User: How does this antibody Fv sit on its target, a barstar family protein from an Alphaproteobacteria bacterium?

Target: MAWDVVQINCDAIVDERSFHEEFAQAFGFPDQYDYTTVSWLKLLSQLDNAEKRLTAVYCEPNEVITIELLNVAAFAARCPEQMTLCIEGVAYINWARIEQDLKPVLALAFYGQQYYDLSDF

Starting design: VH: QVQLPESGPRLVKPSETLSLTCSVSGESIDSSYSLWTWIRQHPGKGLEWIGNILFDPLIGYSPSLKTRLTISIDTSKNQFYLRLNSATAADTAVYYCARSNPGKGESFLNALVIDVWGQGTTVTVSS VL: DIVMTQSPLSLPVTPGEPASISCRSSQSYLHSNGKIYADWYLQKPGQSPQLLIYLTSNRASGVPDRFSGSGSGTYFTLKISRVEAEDVGVYYCMQSRLFPPTFGQGTKVEIK

Structure prediction before any mutation:
Amino acid sequence: MAWDVVQINCDAIVDERSFHEEFAQAFGFPDQYDYTTVSWLKLLSQLDNAEKRLTAVYCEPNEVITIELLNVAAFAARCPEQMTLCIEGVAYINWARIEQDLKPVLALAFYGQQYYDLSDF
Amino acid sequence: QVQLPESGPRLVKPSETLSLTCSVSGESIDSSYSLWTWIRQHPGKGLEWIGNILFDPLIGYSPSLKTRLTISIDTSKNQFYLRLNSATAADTAVYYCARSNPGKGESFLNALVIDVWGQGTTVTVSS
Amino acid sequence: DIVMTQSPLSLPVTPGEPASISCRSSQSYLHSNGKIYADWYLQKPGQSPQLLIYLTSNRASGVPDRFSGSGSGTYFTLKISRVEAEDVGVYYCMQSRLFPPTFGQGTKVEIK
Repeated sequence: MAWDVVQINCDAIVDERSFHEEFAQAFGFPDQYDYTTVSWLKLLSQLDNAEKRLTAVYCEPNEVITIELLNVAAFAARCPEQMTLCIEGVAYINWARIEQDLKPVLALAFYGQQYYDLSDF
Repeated sequence: QVQLPESGPRLVKPSETLSLTCSVSGESIDSSYSLWTWIRQHPGKGLEWIGNILFDPLIGYSPSLKTRLTISIDTSKNQFYLRLNSATAADTAVYYCARSNPGKGESFLNALVIDVWGQGTTVTVSS
Repeated sequence: DIVMTQSPLSLPVTPGEPASISCRSSQSYLHSNGKIYADWYLQKPGQSPQLLIYLTSNRASGVPDRFSGSGSGTYFTLKISRVEAEDVGVYYCMQSRLFPPTFGQGTKVEIK
């Protein structure tokens, strides 16, 4: 069964390791996942691979998995490097796929009301 | 210490495929965050970036070569490859494999620092 | 593509004297928060290029402090405070902030 949205609880992310743990849990990364940026990029770039099924969460060909970041404003302030990895990592995956005549596979979503409710602004 | 010897045929006939291998030693391609890179230098001219690969499908190709170009990786052999189809005399050059650092404190898409170069191999395309 | 234009293209020098090479990019910055940086490479006679300066002003490991880089916007400079005989070769600037990465045409530094 294909998915279309994966929610990431950003409140659980406080450092690089917890970033990887939350994505590994949300997407169902393999047990041998090594908690590195390279492996994160490798797994998320292949979410539409019907033959390998590298992750428990996947999409059909020509479909996109939306990563919904919950409580994003606090996360961006607390973990700017991990927020940057989300933004630039998703952009890199999609750009590289388009360069190989493949379709984009990911989107990021975070809602305006979460943004407007930021106490730090 | 990372070393990047290039290997492959030094003479290629026009219309044939130019194929090169870079054998990486001193670093594992499978566990690396580096972009494995091909660069060439035409006789009497400057350097030209050809393309790079992190892993399939995360590959970048020079727009001028894209329609003829394939870069691939074999992590079990710790090697990456260049294949350039339909070779012409304009493809005669010294070819380097190289390591690029894609994100040391900057965006990993756009801040490439080429910190290791192979010794280069001359490929001649002629009849 | 971003064009990197070097000046001069040929630079005869006398050992002990300073030298300066400039590099100008055809575009100054990305619309995101990025900006153009210059990297500098030296290709000594018969050798592969080697990294000298990265991100405009940082010396690579093992590079003597007589080499310095500076610049911003579209204009970048490599300086050698006192040229030595071993500094001969072709110097290339490069940018990689805009795809594809592009090199300048090179500046040949040679002893007069």

Reply: All structures and binding effects here are predictions, not measurements. Numbering is sequential along each chain; H: and L: mark the binder's heavy and light chains, and target residues have no prefix.

CDR-H2 lies across the target's helices: H:F55 rests on V38, L41 and K42, H:P57 on S45, H:L58 on L41, S45, Y92 and A96, and H:I59 on Q100. From CDR-H3, H:F108 and H:L109 meet Y92, while H:S107 hydrogen-bonds to E88. Around them, H:Y33 covers T37 and V38, framework H:K66 pairs with E99, and L:F99 touches W95. Each variant is compared with the parent, the best design so far.

User: What does H:L54V do in CDR-H2?

Reply: Computed binding goes down. The leucine only grazes L41 and Y92, and the variant has no reliable pose, so contacts don't explain the loss. A shorter, beta-branched side chain may support the loop less well.

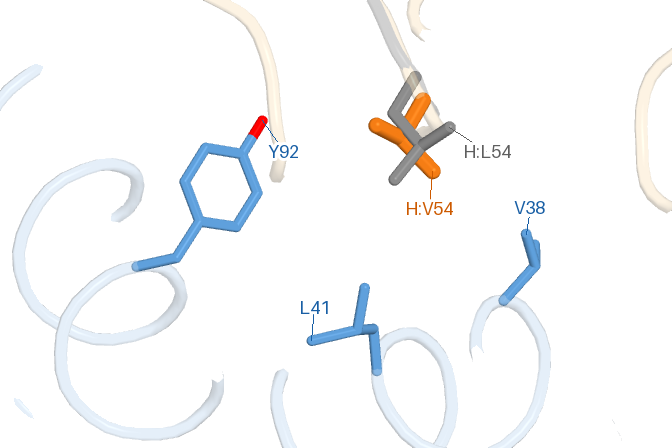
H:L54V near V38, L41 and Y92, with the old side chain gray, the new one orange and target residues blue. Here and below, any dashes link polar atoms that lie close in one sampled model; only those that persist from model to model count as bonds in the text.

User: And H:Y61N+H:F108M?

Reply: The predicted effect is negative. In the parent, H:Y61 of CDR-H2 brushes Q100, while H:F108 lies against L41, E88 and Y92. The variant cannot be placed with confidence. Flexible methionine may replace that ring poorly, but either mutation could be responsible.

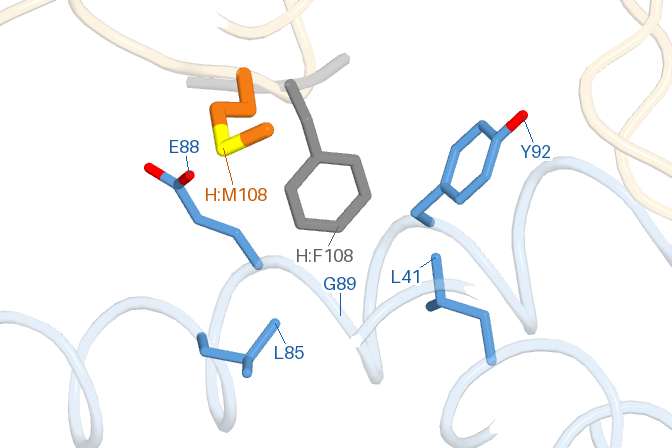
H:F108M overlaid on the parent's pose, near L41, E88 and Y92.

User: What about two arginines in CDR-H2, H:P57R+H:I59R?

Reply: This variant is expected to be a weaker binder. It replaces the proline against S45 and the isoleucine that meets Q100 through packing and a backbone hydrogen bond. Where the long, charged side chains settle is uncertain, and their effects aren't separated here.

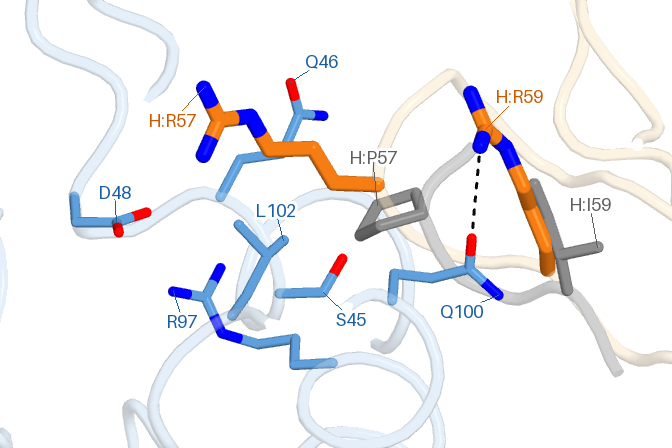
H:P57R+H:I59R with S45, D48, R97 and Q100.

User: How does H:L58Y fare?

Reply: The modelled interaction gets weaker. Leucine fits among L41, S45, Y92 and A96, a largely nonpolar patch. Tyrosine may be too bulky for it, though there is no dependable pose to confirm that.

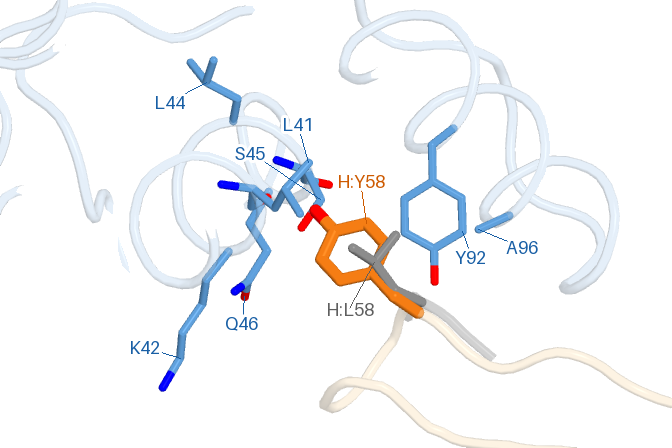
H:L58Y overlaid on the parent's pose, among L41, S45, Y92 and A96.

User: And H:G60N, further along that loop?

Reply: Computed binding is about unchanged, so the parent stays. Glycine hardly reaches W95, whereas asparagine hydrogen-bonds to Y92, and H:P57 gains contact with R97. Losses may offset this: the hydrogen bonds from H:K66 to the E99 backbone and from H:S107 to E88 disappear, as does L:F99's contact with W95.

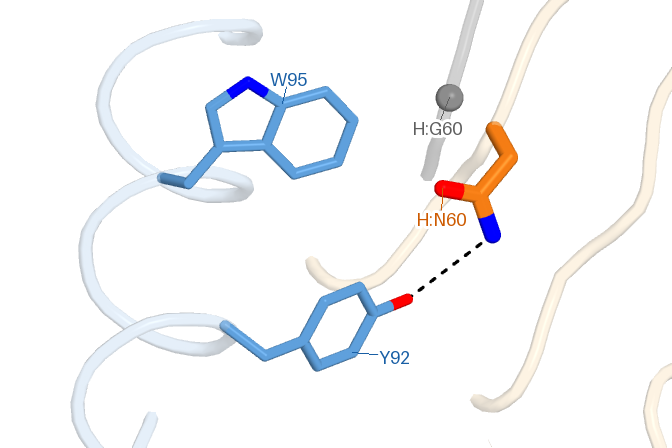
H:G60N beside Y92 and W95.

User: What happens with H:F55D?

Reply: It is computed to be favorable and becomes the parent. The ring lay across V38, L41 and K42; aspartate keeps the K42 contact and adds a salt bridge to it, while H:L54 settles against V38. A small acid seems to suit this lysine's surroundings better than an aromatic does.

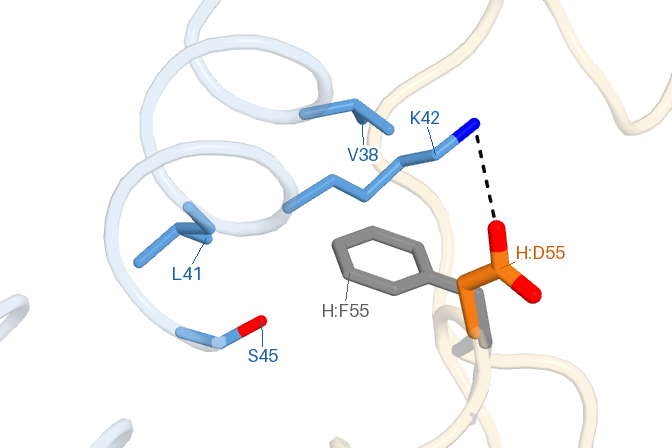
H:F55D with V38, L41, K42 and S45.

User: What about H:S32N+H:D56E?

Reply: Computed binding goes up, and both mutations are carried forward. In CDR-H1, serine only skimmed V38; the longer asparagine rests on it and hydrogen-bonds to D34, S39 and K42, as suits an amide that can both donate and accept. In CDR-H2, either acid at H:56 just brushes Q46. The contacts point toward asparagine, but the pair doesn't isolate it.

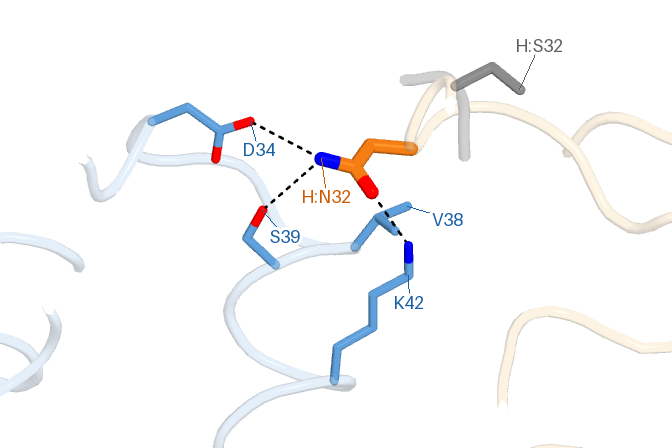
H:S32N near D34, V38, S39 and K42, with the old binder overlaid on the new pose.

User: And H:P57R alone?

Reply: The predicted effect is neutral, and the mutation isn't kept. Proline touched S45, R97 and L102. Arginine forms a salt bridge with D48, lies against Q46 and L102, and hydrogen-bonds to the S45 backbone and, through its own backbone, to Q100. H:E56 also engages Q46 and K52. However, the arginine sits close to R97, and repulsion may cancel these gains.

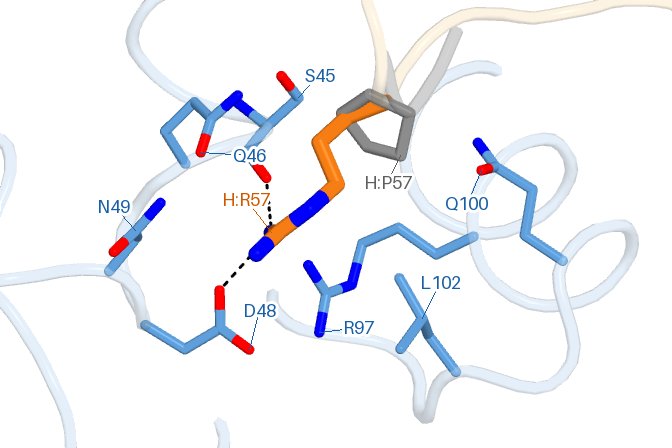
H:P57R among S45, Q46, D48, R97 and L102.

User: On the light chain, what does L:S32E+L:F99G do?

Reply: The pair is computed to be unfavorable. Neither residue at L:32, in CDR-L1, makes a lasting target contact. In CDR-L3, glycine removes the ring that lay on W95 and may loosen the loop, a plausible cause that isn't tested separately.

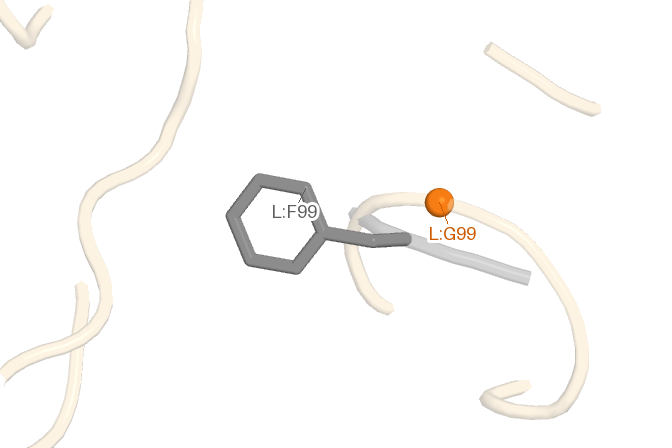
L:F99G, with the old binder overlaid on the new pose and no target residue near enough to draw.

User: How about H:L54K+L:N33W?

Reply: The modelled interaction gets much weaker. In the parent, H:L54 rests on V38 and L:N33 of CDR-L1 grazes E88; the variant has no trustworthy pose. Lysine puts a charge beside a nonpolar residue, and tryptophan adds considerable bulk. Either could hurt, although H:L54V also suggests that leucine matters.

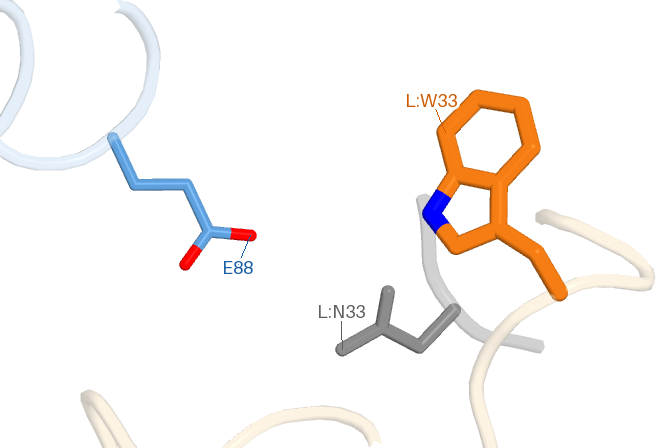
L:N33W overlaid on the parent's pose, near E88.

User: What does H:Y33D do in CDR-H1?

Reply: The predicted effect is positive, making this the new parent. By now the tyrosine only skims T36 and V38, and aspartate has just a glancing contact with V38. H:F108 gains packing against V38, so removing the ring may let CDR-H3 settle closer. The aspartate's own contacts don't explain the gain.

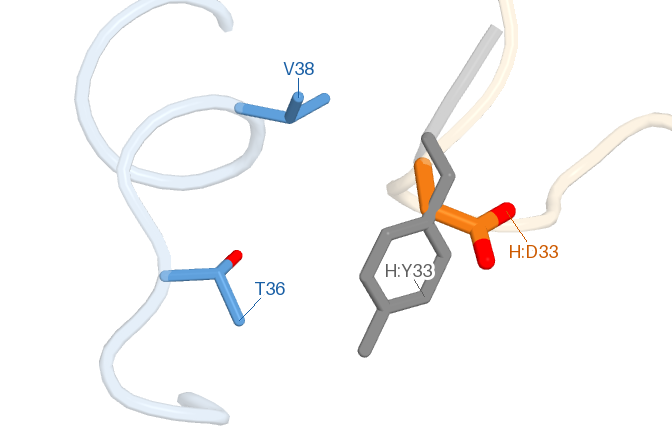
H:Y33D beside T36 and V38.

User: And H:N32I next door?

Reply: Computed binding goes down. Isoleucine is similar in size, but its side chain cannot hydrogen-bond to D34, S39 or K42, and it scarcely reaches V38. Also lost are H:D30's salt bridge with K42 and the contacts of H:F108 with V38 and H:L109 with E88. This supports a role for the amide in that polar patch.

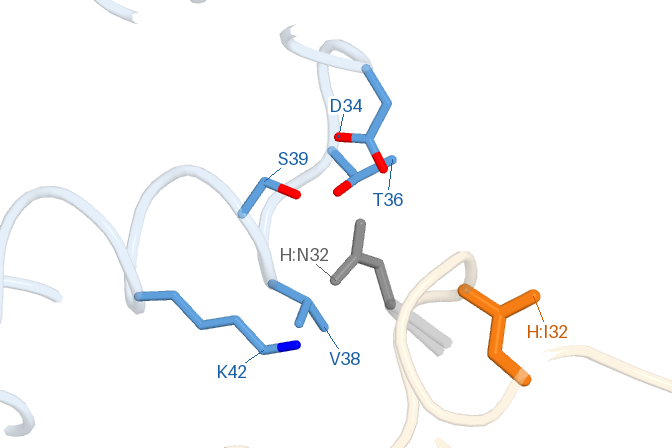
H:N32I with D34, V38, S39 and K42.

User: What if H:D55F restores the phenylalanine?

Reply: That is expected to be a far weaker binder. Aspartate lies against K42 in this parent; phenylalanine touches both L41 and K42, but the H:D30 salt bridge to K42 disappears. Both directions of this swap suggest that acidic company for K42 is worth more than extra nonpolar contact.

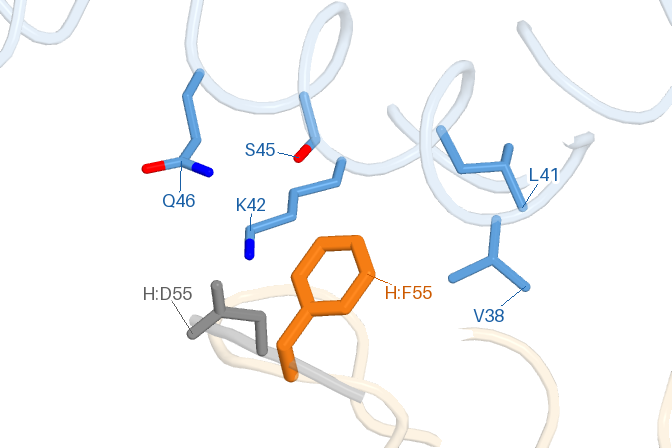
H:D55F near V38, L41, K42 and S45.

User: How does H:L58P+H:Y61F fare?

Reply: The predicted effect is strongly negative. H:L58 was nestled among L41, S45, Y92 and I93, while H:Y61 only brushed Q100. No convincing pose emerges for the variant. Proline probably gives up that packing and constrains the backbone, though losing the tyrosine hydroxyl may contribute.

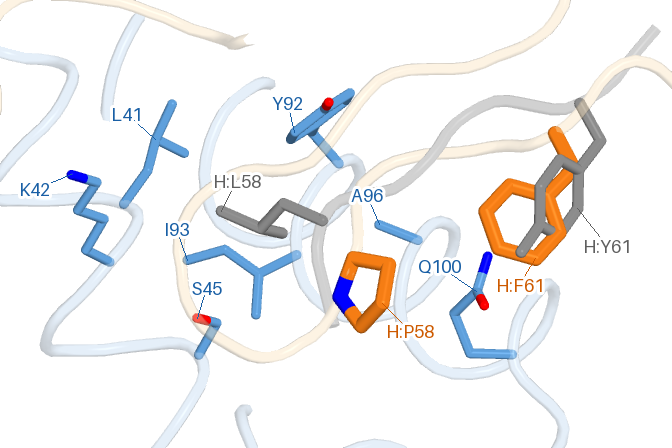
H:L58P+H:Y61F with L41, S45, Y92, I93 and Q100.

User: What about H:G60L+H:E106T+H:L109R?

Reply: The modelled interaction stays about the same, and the parent is retained. Leucine at H:60 reaches Y92, W95 and A96, where glycine had no stable contact. In CDR-H3, threonine grazes E88 where glutamate held nothing, and arginine trades H:L109's packing on E88 and Y92 for a faint touch of E88. H:F108 also leaves V38, so gains and losses may balance.

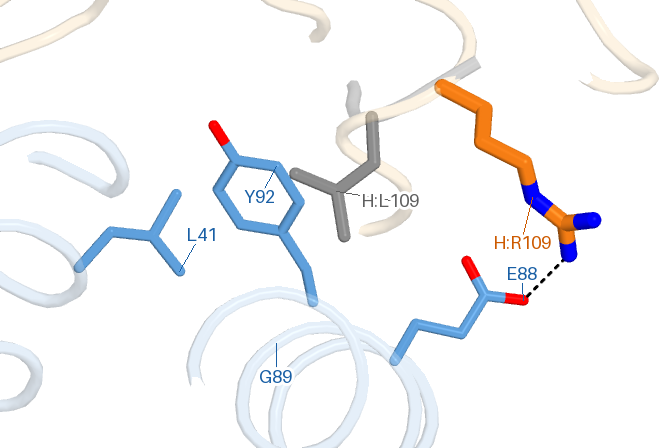
H:L109R near L41, E88, G89 and Y92.

User: And H:L109R+H:V113N?

Reply: Computed binding holds roughly level, so neither is kept. Where leucine lay on E88 and Y92, arginine now forms a salt bridge with E88 and stretches along Y92 and W95. H:113, also in CDR-H3, has no steady contact either way. The pose shifts: H:D55 pairs with K42, H:P57 meets Q46 and H:K66 bonds to the E99 backbone. In apparent exchange, H:D30 loses its bridge to K42, and H:N32 its bonds to D34 and S39.

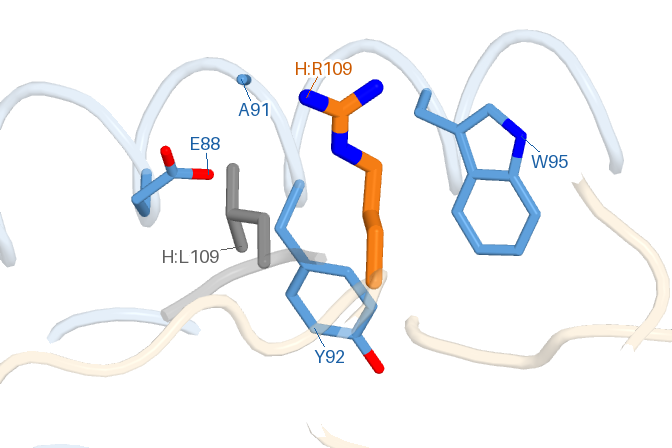
H:L109R near E88, Y92 and W95, with the old binder overlaid on the new pose.

User: What does H:P57R+H:G60L+L:P100L do?

Reply: The modelled interaction gets stronger, and all three are carried forward. Replacing the proline on S45, R97 and L102, H:R57 pairs with D48 and touches Q46 and L102, though it sits near the like charge of R97. H:L60 covers Y92, W95 and A96, which glycine did not. L:100 in CDR-L3 has no lasting contact before or after.

H:E56 gains a hydrogen bond to Q46 and a salt bridge with K52, while L:F99 leaves W95 and H:E106 approaches the similarly charged E81. H:P57R alone was neutral, as was H:G60L in other company, so no single mutation can take the credit.

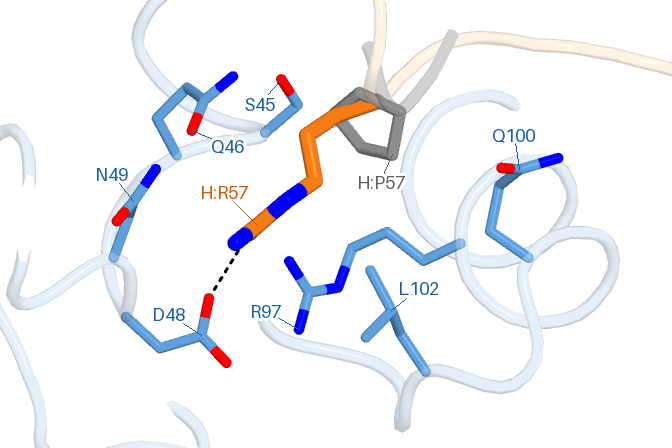
H:P57R with Q46, D48, R97 and L102.

User: Which design is best overall?

Reply: The one carrying H:S32N+H:Y33D+H:F55D+H:D56E+H:P57R+H:G60L+L:P100L. It is expected to be a far stronger binder than the start, and its interface is predicted with confidence.

Final design: VH: QVQLPESGPRLVKPSETLSLTCSVSGESIDSNDSLWTWIRQHPGKGLEWIGNILDERLILYSPSLKTRLTISIDTSKNQFYLRLNSATAADTAVYYCARSNPGKGESFLNALVIDVWGQGTTVTVSS VL: DIVMTQSPLSLPVTPGEPASISCRSSQSYLHSNGKIYADWYLQKPGQSPQLLIYLTSNRASGVPDRFSGSGSGTYFTLKISRVEAEDVGVYYCMQSRLFLPTFGQGTKVEIK

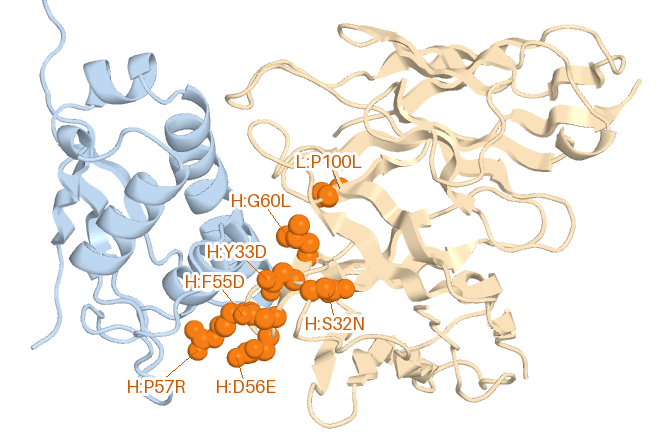
The whole final complex, with the target pale blue, the binder pale orange and side chains that differ from the start as orange spheres.

User: So what does this target want from a binder?

Reply: The predictions favor a nonpolar center, supplied largely by CDR-H2. H:L58 sits among L41, Y92 and I93, flanked by H:L54 on V38 and H:L60 on Y92, W95 and A96. H:F108 covers T37, V38 and L41, while H:L109 and L:F99 meet Y92.

Around that center they favor matched polar groups: a small acid at H:55 beside K42, H:E56 toward Q46 and K52, H:K66 toward E99, and H:R57 toward D48, the last a gain only in combination. H:Y61 and H:N110 hydrogen-bond to Q100 and E88 respectively. In CDR-H1 they prefer asparagine at H:32 and aspartate at H:33, though neither is among the final pose's main contacts.

They argue against phenylalanine at H:55, isoleucine at H:32 and the replacements tried for H:L54 and H:L58. Changes to H:I59, H:Y61, H:F108 and L:F99 also deserve caution, though that evidence comes only from combined mutations. Extra hydrogen bonds or salt bridges need not raise predicted binding when they displace existing contacts or bring like charges together.